Engineer: The surface this binder covers is mostly strands, with adjoining loops, on a CheW-like domain-containing protein from Acidobacteriota.

The target sequence is MKQRTDAVVTLSGGLTTQGCFFIAGGSARHTGPERVGDLLNSESGFFPFEIQSVGRAHTVLYNRHQVVMVALGGDEARGDPGYDVATRRFVSVLLSNGQRIVGAVRVYRPEGRDRLSDWARQPEPFRYFETADGMTLIVNVAHIIEVNEVTQS

The starting design, a 70-residue minibinder, is MSEEEKEKEEERLFRQEYVKNLAEYFSLKSQAQETGSAAEKAELEKQARNTLKRIRRLRKSMRKRFGRNN

The two are predicted to dock like this:
Amino acid sequence: MKQRTDAVVTLSGGLTTQGCFFIAGGSARHTGPERVGDLLNSESGFFPFEIQSVGRAHTVLYNRHQVVMVALGGDEARGDPGYDVATRRFVSVLLSNGQRIVGAVRVYRPEGRDRLSDWARQPEPFRYFETADGMTLIVNVAHIIEVNEVTQS
Amino acid sequence: MSEEEKEKEEERLFRQEYVKNLAEYFSLKSQAQETGSAAEKAELEKQARNTLKRIRRLRKSMRKRFGRNN
Repeated sequence: MKQRTDAVVTLSGGLTTQGCFFIAGGSARHTGPERVGDLLNSESGFFPFEIQSVGRAHTVLYNRHQVVMVALGGDEARGDPGYDVATRRFVSVLLSNGQRIVGAVRVYRPEGRDRLSDWARQPEPFRYFETADGMTLIVNVAHIIEVNEVTQS
Repeated sequence: MSEEEKEKEEERLFRQEYVKNLAEYFSLKSQAQETGSAAEKAELEKQARNTLKRIRRLRKSMRKRFGRNN
């Protein structure tokens, strides 16, 4: 049984779409329901997304490689093991669509090996960012032009 | 219209409003990062904070009425 998770998806080519992901009730990777980040980091190339518009909704298949960023209203990143103790690095990120985002990333590495460059070397194609206001983003690393550490504001 | 159909339609309308405000919030934040005017940036950040308040209110209402969507 699948559940809907609301999101705004920014795609390559300047397209932004509002709707929901279809999320499984469980995951092989952790306890609790599948997360949008889990879905995007799967080996599947396409995923279904229900586009929400006034008066109608329809489902499309999006190519995950064309996803630049996903905006979430929830806080699913808190499900990562070690979330509360992970080193936070405050960053400015330039995306392939010209957008700049500022927020925090968590580096799930031991002290001494928890620099921004260690974050950059991790294998996951999609990474969580959190804005200063506490809003969760998922960003596609393949669409990051640059990332720079900044002073927390 | 049955009560079940009314509740599903209500949930759909709430979800539509929720994602609309989510999109607005990030659009305002992006515009604030692009402007070179301190006055314009402050106004856009104020609008983003107001939009965030609406998002939080909608999320609370949806949780109470329909349960969590995440």

Analyst: Every structure and outcome here is computed, and none is measured. Mutations are always in the binder, and each mutant is compared with the parent, the best design so far.

Engineer: L52, in the second helix, packs against the target's D133 and M135. Does L52->F qualify as an improvement?

Analyst: It qualifies; predicted binding rises greatly, making this the parent. The ring keeps both contacts and adds the target's G134, probably because a flat side chain fits well over glycine's exposed backbone.

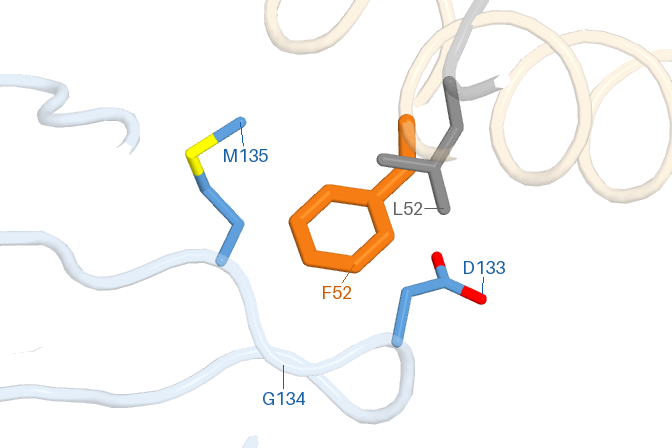
L52->F beside target D133, G134 and M135, with the old side chain gray, the new orange and target residues blue. Here and below, any dashes link polar atoms that lie close in one sampled model; some don't hold up in repeat predictions, and the text doesn't count them.

Engineer: N70, at the binder's tail, hydrogen-bonds to the backbone and side chain of target D6. Does N70->W tighten or loosen the modelled complex?

Analyst: It loosens it greatly. Tryptophan only grazes D6, and its bulk apparently cannot replace the amide's hydrogen bonds.

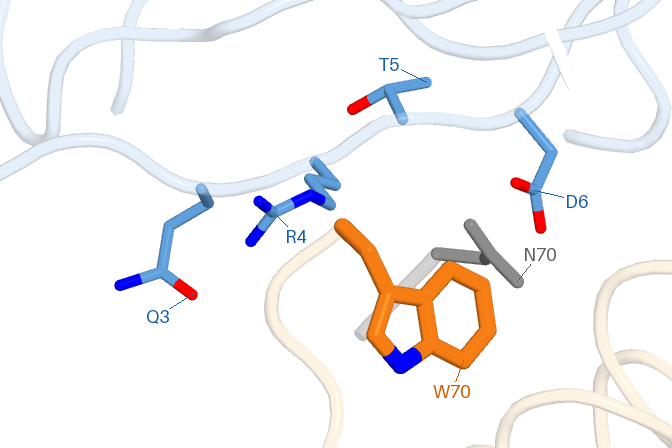
N70->W beside target R4, T5 and D6.

Engineer: Q33, in the first helix, rests on target V102. How does Q33->V alter the interaction?

Analyst: The predicted interaction is enhanced, and this becomes the parent. Valine reaches the target's R100 as well as V102; a shorter side chain may settle more easily here.

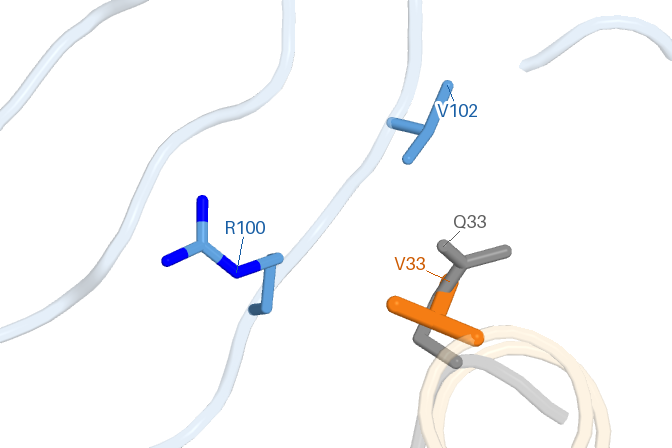
Q33->V beside target R100 and V102.

Engineer: Now Q16->S + F26->I + V33->D. On the target, Q16 touches Q52, F26 touches M69, Q99 and I101, and V33 touches R100 and V102. Does binding drop?

Analyst: No, it climbs in the model, so all three carry forward. I26 sits on the target's M69 and A71, while S16 and D33 make little contact. The binder's R59 gains a salt bridge to target D75. Smaller side chains may let the helix reseat, but no single mutation can take the credit.

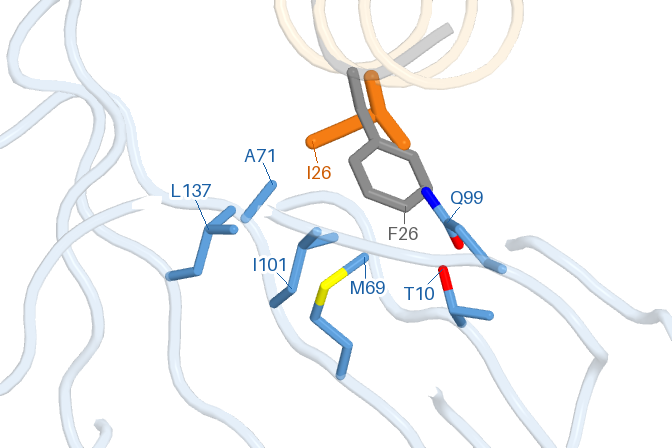
F26->I among target M69, A71, Q99 and I101.

Engineer: I55 only brushes target G73 and M135. Is I55->F worth a place on a tight budget?

Analyst: It isn't; predicted binding falls sharply. The ring packs against both residues, but binder R59 loses its bridge to D75. The added bulk may shift the second helix.

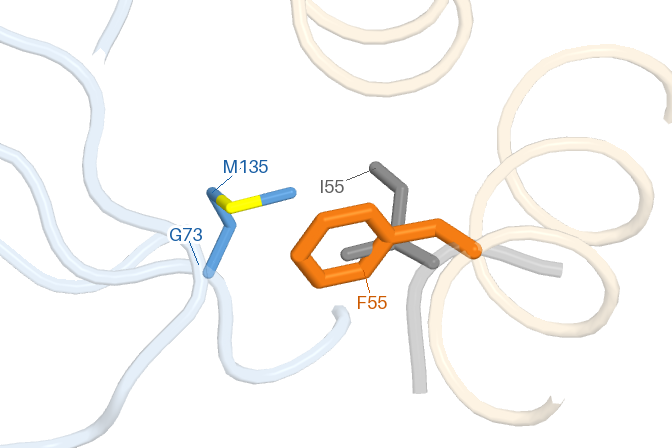
I55->F beside target G73 and M135.

Engineer: Y18 lies on target D6, V19 on D6 and Q18, and D33 skims R100 and V102. Does Y18->D + V19->F + D33->L tighten or loosen the complex?

Analyst: It loosens it greatly, and the model finds no reliable placement. An aspartate facing D6 could repel it, and phenylalanine could crowd the strand, but these effects can't be separated.

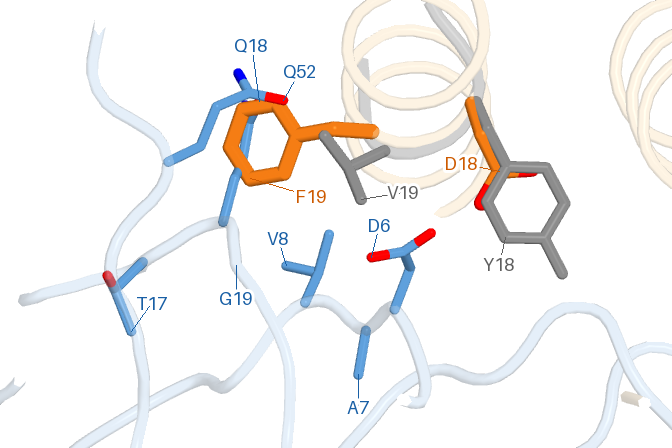
V19->F and Y18->D overlaid on the parent's pose, near target D6, V8 and Q18.

Engineer: R15 forms a salt bridge with target D6 but sits near the like-charged R4. S16 and K20 hardly reach target Q52 and Q18, respectively. What does R15->Q + S16->V + K20->R do?

Analyst: It leaves the predicted interaction essentially unaltered, so the parent stays. Q15 hydrogen-bonds to D6 and Q52, V16 packs against Q52, and R20 remains peripheral. The binder's R68 now pairs with D6, so gains and losses may cancel.

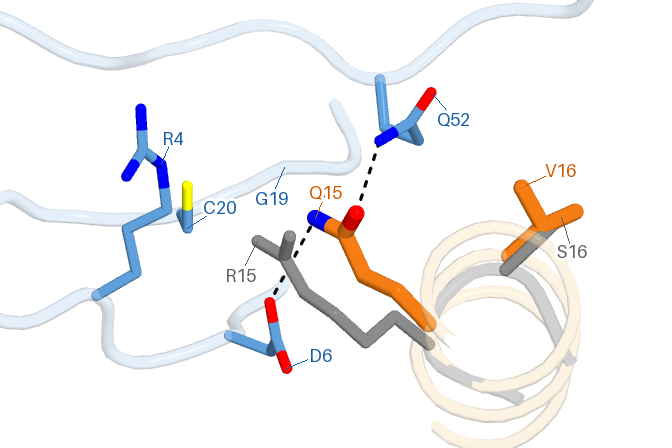
R15->Q and S16->V near target R4, D6 and Q52.

Engineer: Back to I55 and its light touch on target G73 and M135. Does binding drop with I55->L?

Analyst: Yes, the prediction drops steeply. Leucine only grazes M135, and R59 again loses its bridge. Leucine is the same size as isoleucine, so shape probably matters here, although the contacts don't fully explain so large a loss.

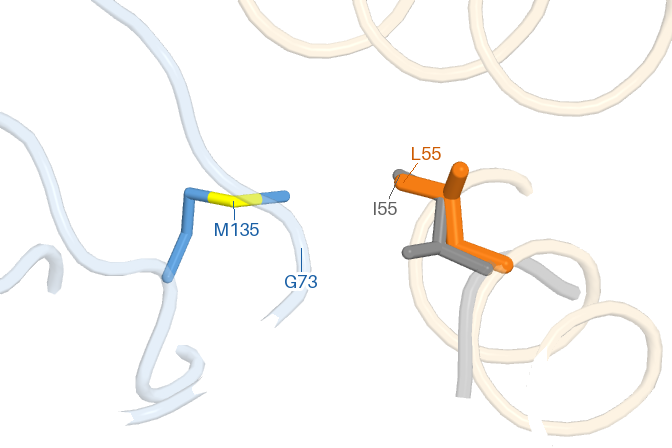
I55->L beside target G73 and M135.

Engineer: K20 hardly meets target Q18. Does K20->E qualify?

Analyst: It doesn't; predicted binding is flat. Glutamate is just as peripheral, which likely explains why reversing the charge matters so little.

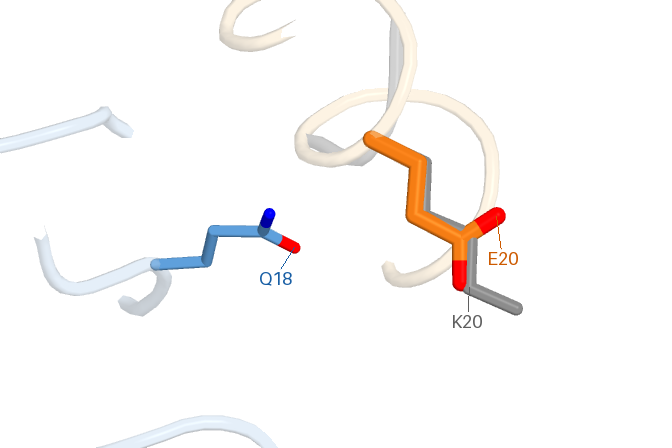
K20->E near target Q18.

Engineer: V19 packs against target D6 and Q18. Is the complex tighter or looser with V19->A?

Analyst: Neither; the modelled complex holds about as well. Alanine keeps only Q18. The binder's K29 and R59 lose their salt bridges while its R68 gains one, so losing the R59 bridge need not be costly in itself.

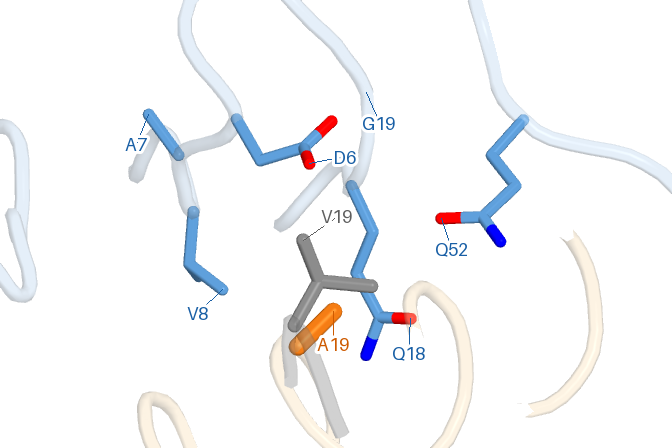
V19->A near target D6, V8 and Q18.

Engineer: R49 leans on target D133, R59 touches G74 and pairs with D75, and N70 holds D6. How does R49->I + R59->D + N70->D alter things?

Analyst: The predicted interaction is greatly diminished. I49 scarcely reaches D133, and neither new aspartate keeps a stable contact. Removing positive charges and adding negative ones near target aspartates plausibly causes repulsion, though the blame can't be divided.

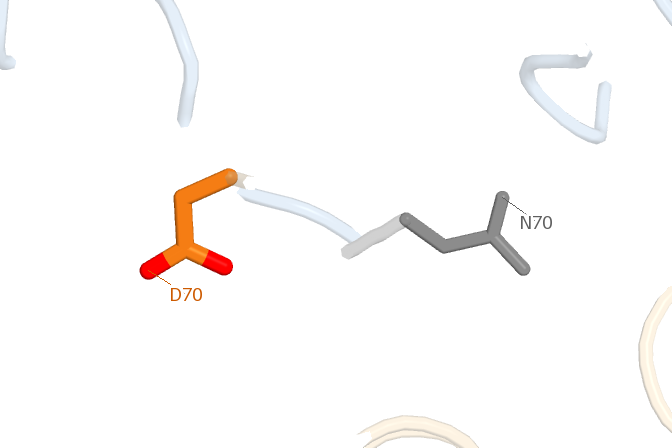
N70->D with the parent overlaid on the mutant's pose, and no target residue near enough to draw.

Engineer: Take N70->A alone, where asparagine hydrogen-bonds to target D6. Does binding drop?

Analyst: Yes, it drops in the model. Alanine only brushes target T5 and D6. With both a small and a large replacement losing ground, the amide's hydrogen bonds look important.

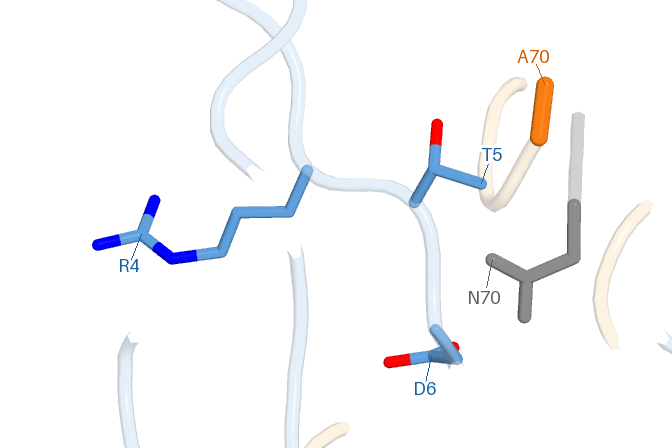
N70->A beside target R4, T5 and D6.

Engineer: L22 packs against target A7, V8 and M135, while K20 skims Q18 and D33 skims R100 and V102. Does K20->N + L22->K + D33->Q earn a place?

Analyst: It doesn't; predicted binding falls heavily, with no dependable pose. Burying lysine in a hydrophobic patch is my main suspect, but it isn't isolated.

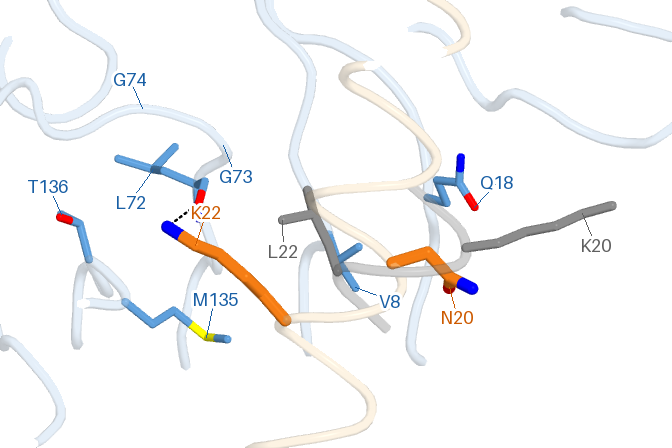
L22->K and K20->N near target V8, Q18 and M135.

Engineer: D33 has only that faint contact with target R100 and V102. Does D33->S tighten or loosen the complex?

Analyst: Neither, by the prediction. Serine packs against R100 and hydrogen-bonds to its backbone, perhaps just offsetting the loss of a negative charge near that arginine.

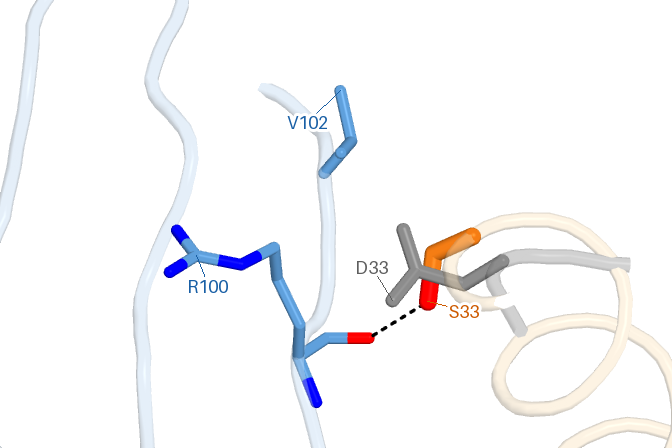
D33->S beside target R100 and V102.

Engineer: A23 rests on target V8. What is the effect of A23->L?

Analyst: The modelled interaction is about the same. Leucine keeps V8 and adds target Q18, suggesting spare room but little to gain from a polar neighbor.

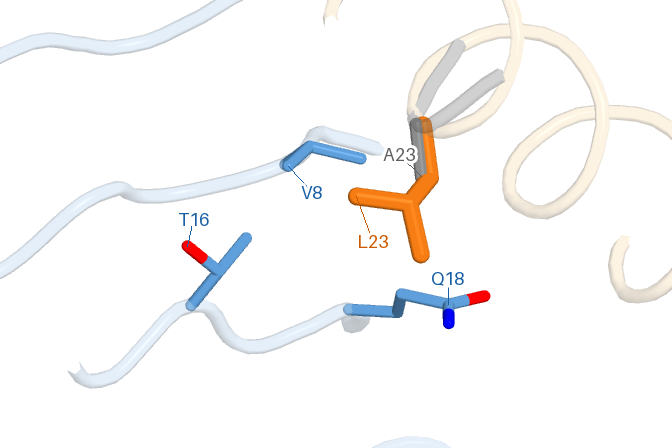
A23->L near target V8, T16 and Q18.

Engineer: Consider L22->E + Y25->H + F52->Y. On the target, L22 covers A7 and V8, Y25 hydrogen-bonds to T131 and D133, F52 covers D133 and G134, and all three touch M135. Does binding drop?

Analyst: Yes, steeply in the model, and no trustworthy pose emerges. Making all three of these M135 neighbors more polar probably disrupts the hydrophobic center, though their separate effects are unknown.

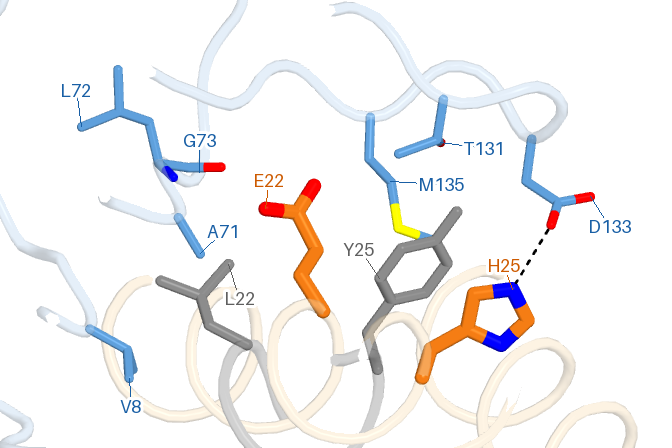
L22->E and Y25->H near target V8, T131, D133 and M135.

Engineer: F52 spans target D133 to M135, I55 brushes G73 and M135, and R68 hydrogen-bonds to the backbone of R4. Does F52->H + I55->V + R68->E qualify?

Analyst: It doesn't; predicted binding goes down. H52 hydrogen-bonds to D133 and still covers G134 and M135, but V55 only grazes G73 and E68 has no lasting contact. The new bonds apparently don't make up for the combined losses.

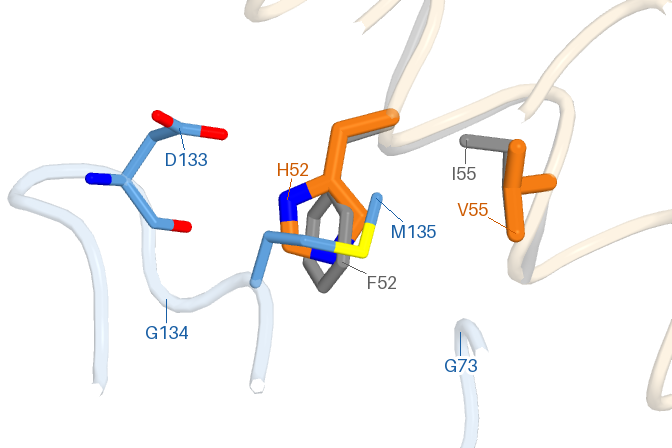
F52->H and I55->V near target G73, D133, G134 and M135.

Engineer: Which design is best overall?

Analyst: The parent carrying Q16->S + F26->I + Q33->D + L52->F. It is predicted to bind far better than the start, with a confidently modelled interface.

Its sequence is MSEEEKEKEEERLFRSEYVKNLAEYISLKSQADETGSAAEKAELEKQARNTFKRIRRLRKSMRKRFGRNN

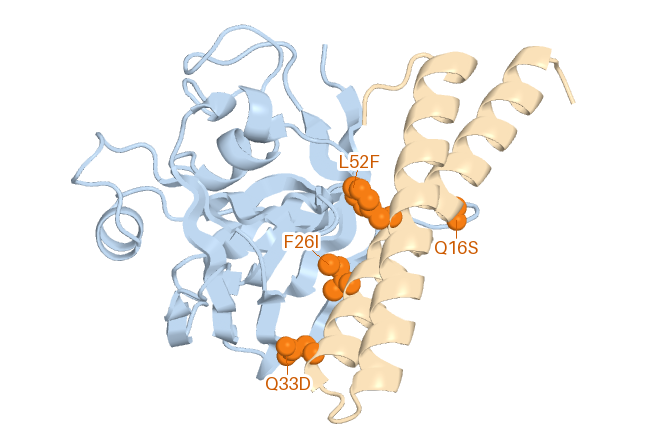
The final complex, with the target pale blue, the binder pale orange and side chains differing from the start as orange spheres.

Engineer: What does this target want from a binder?

Analyst: The predictions favor a hydrophobic center around the target's V8 and M135, supplied by binder L22, Y25 and F52, with I26 on target M69 and A71. Phenylalanine at 52 gives the largest isolated gain, and isoleucine is preferred at 55 despite its light contact.

Around that center, they favor partners for the target's aspartates: binder N70 and R15 for D6, Y25 and K29 for D133, and R59 for D75. Of these, N70 has the most direct support. Binder position 33 suits short side chains, while 19 tolerates alanine, 20 a charge reversal and 23 leucine.

Avoid replacing N70 or putting leucine or phenylalanine at 55. On the weaker evidence of combined mutations, also avoid charge at 22 and acidic side chains facing the target's aspartates.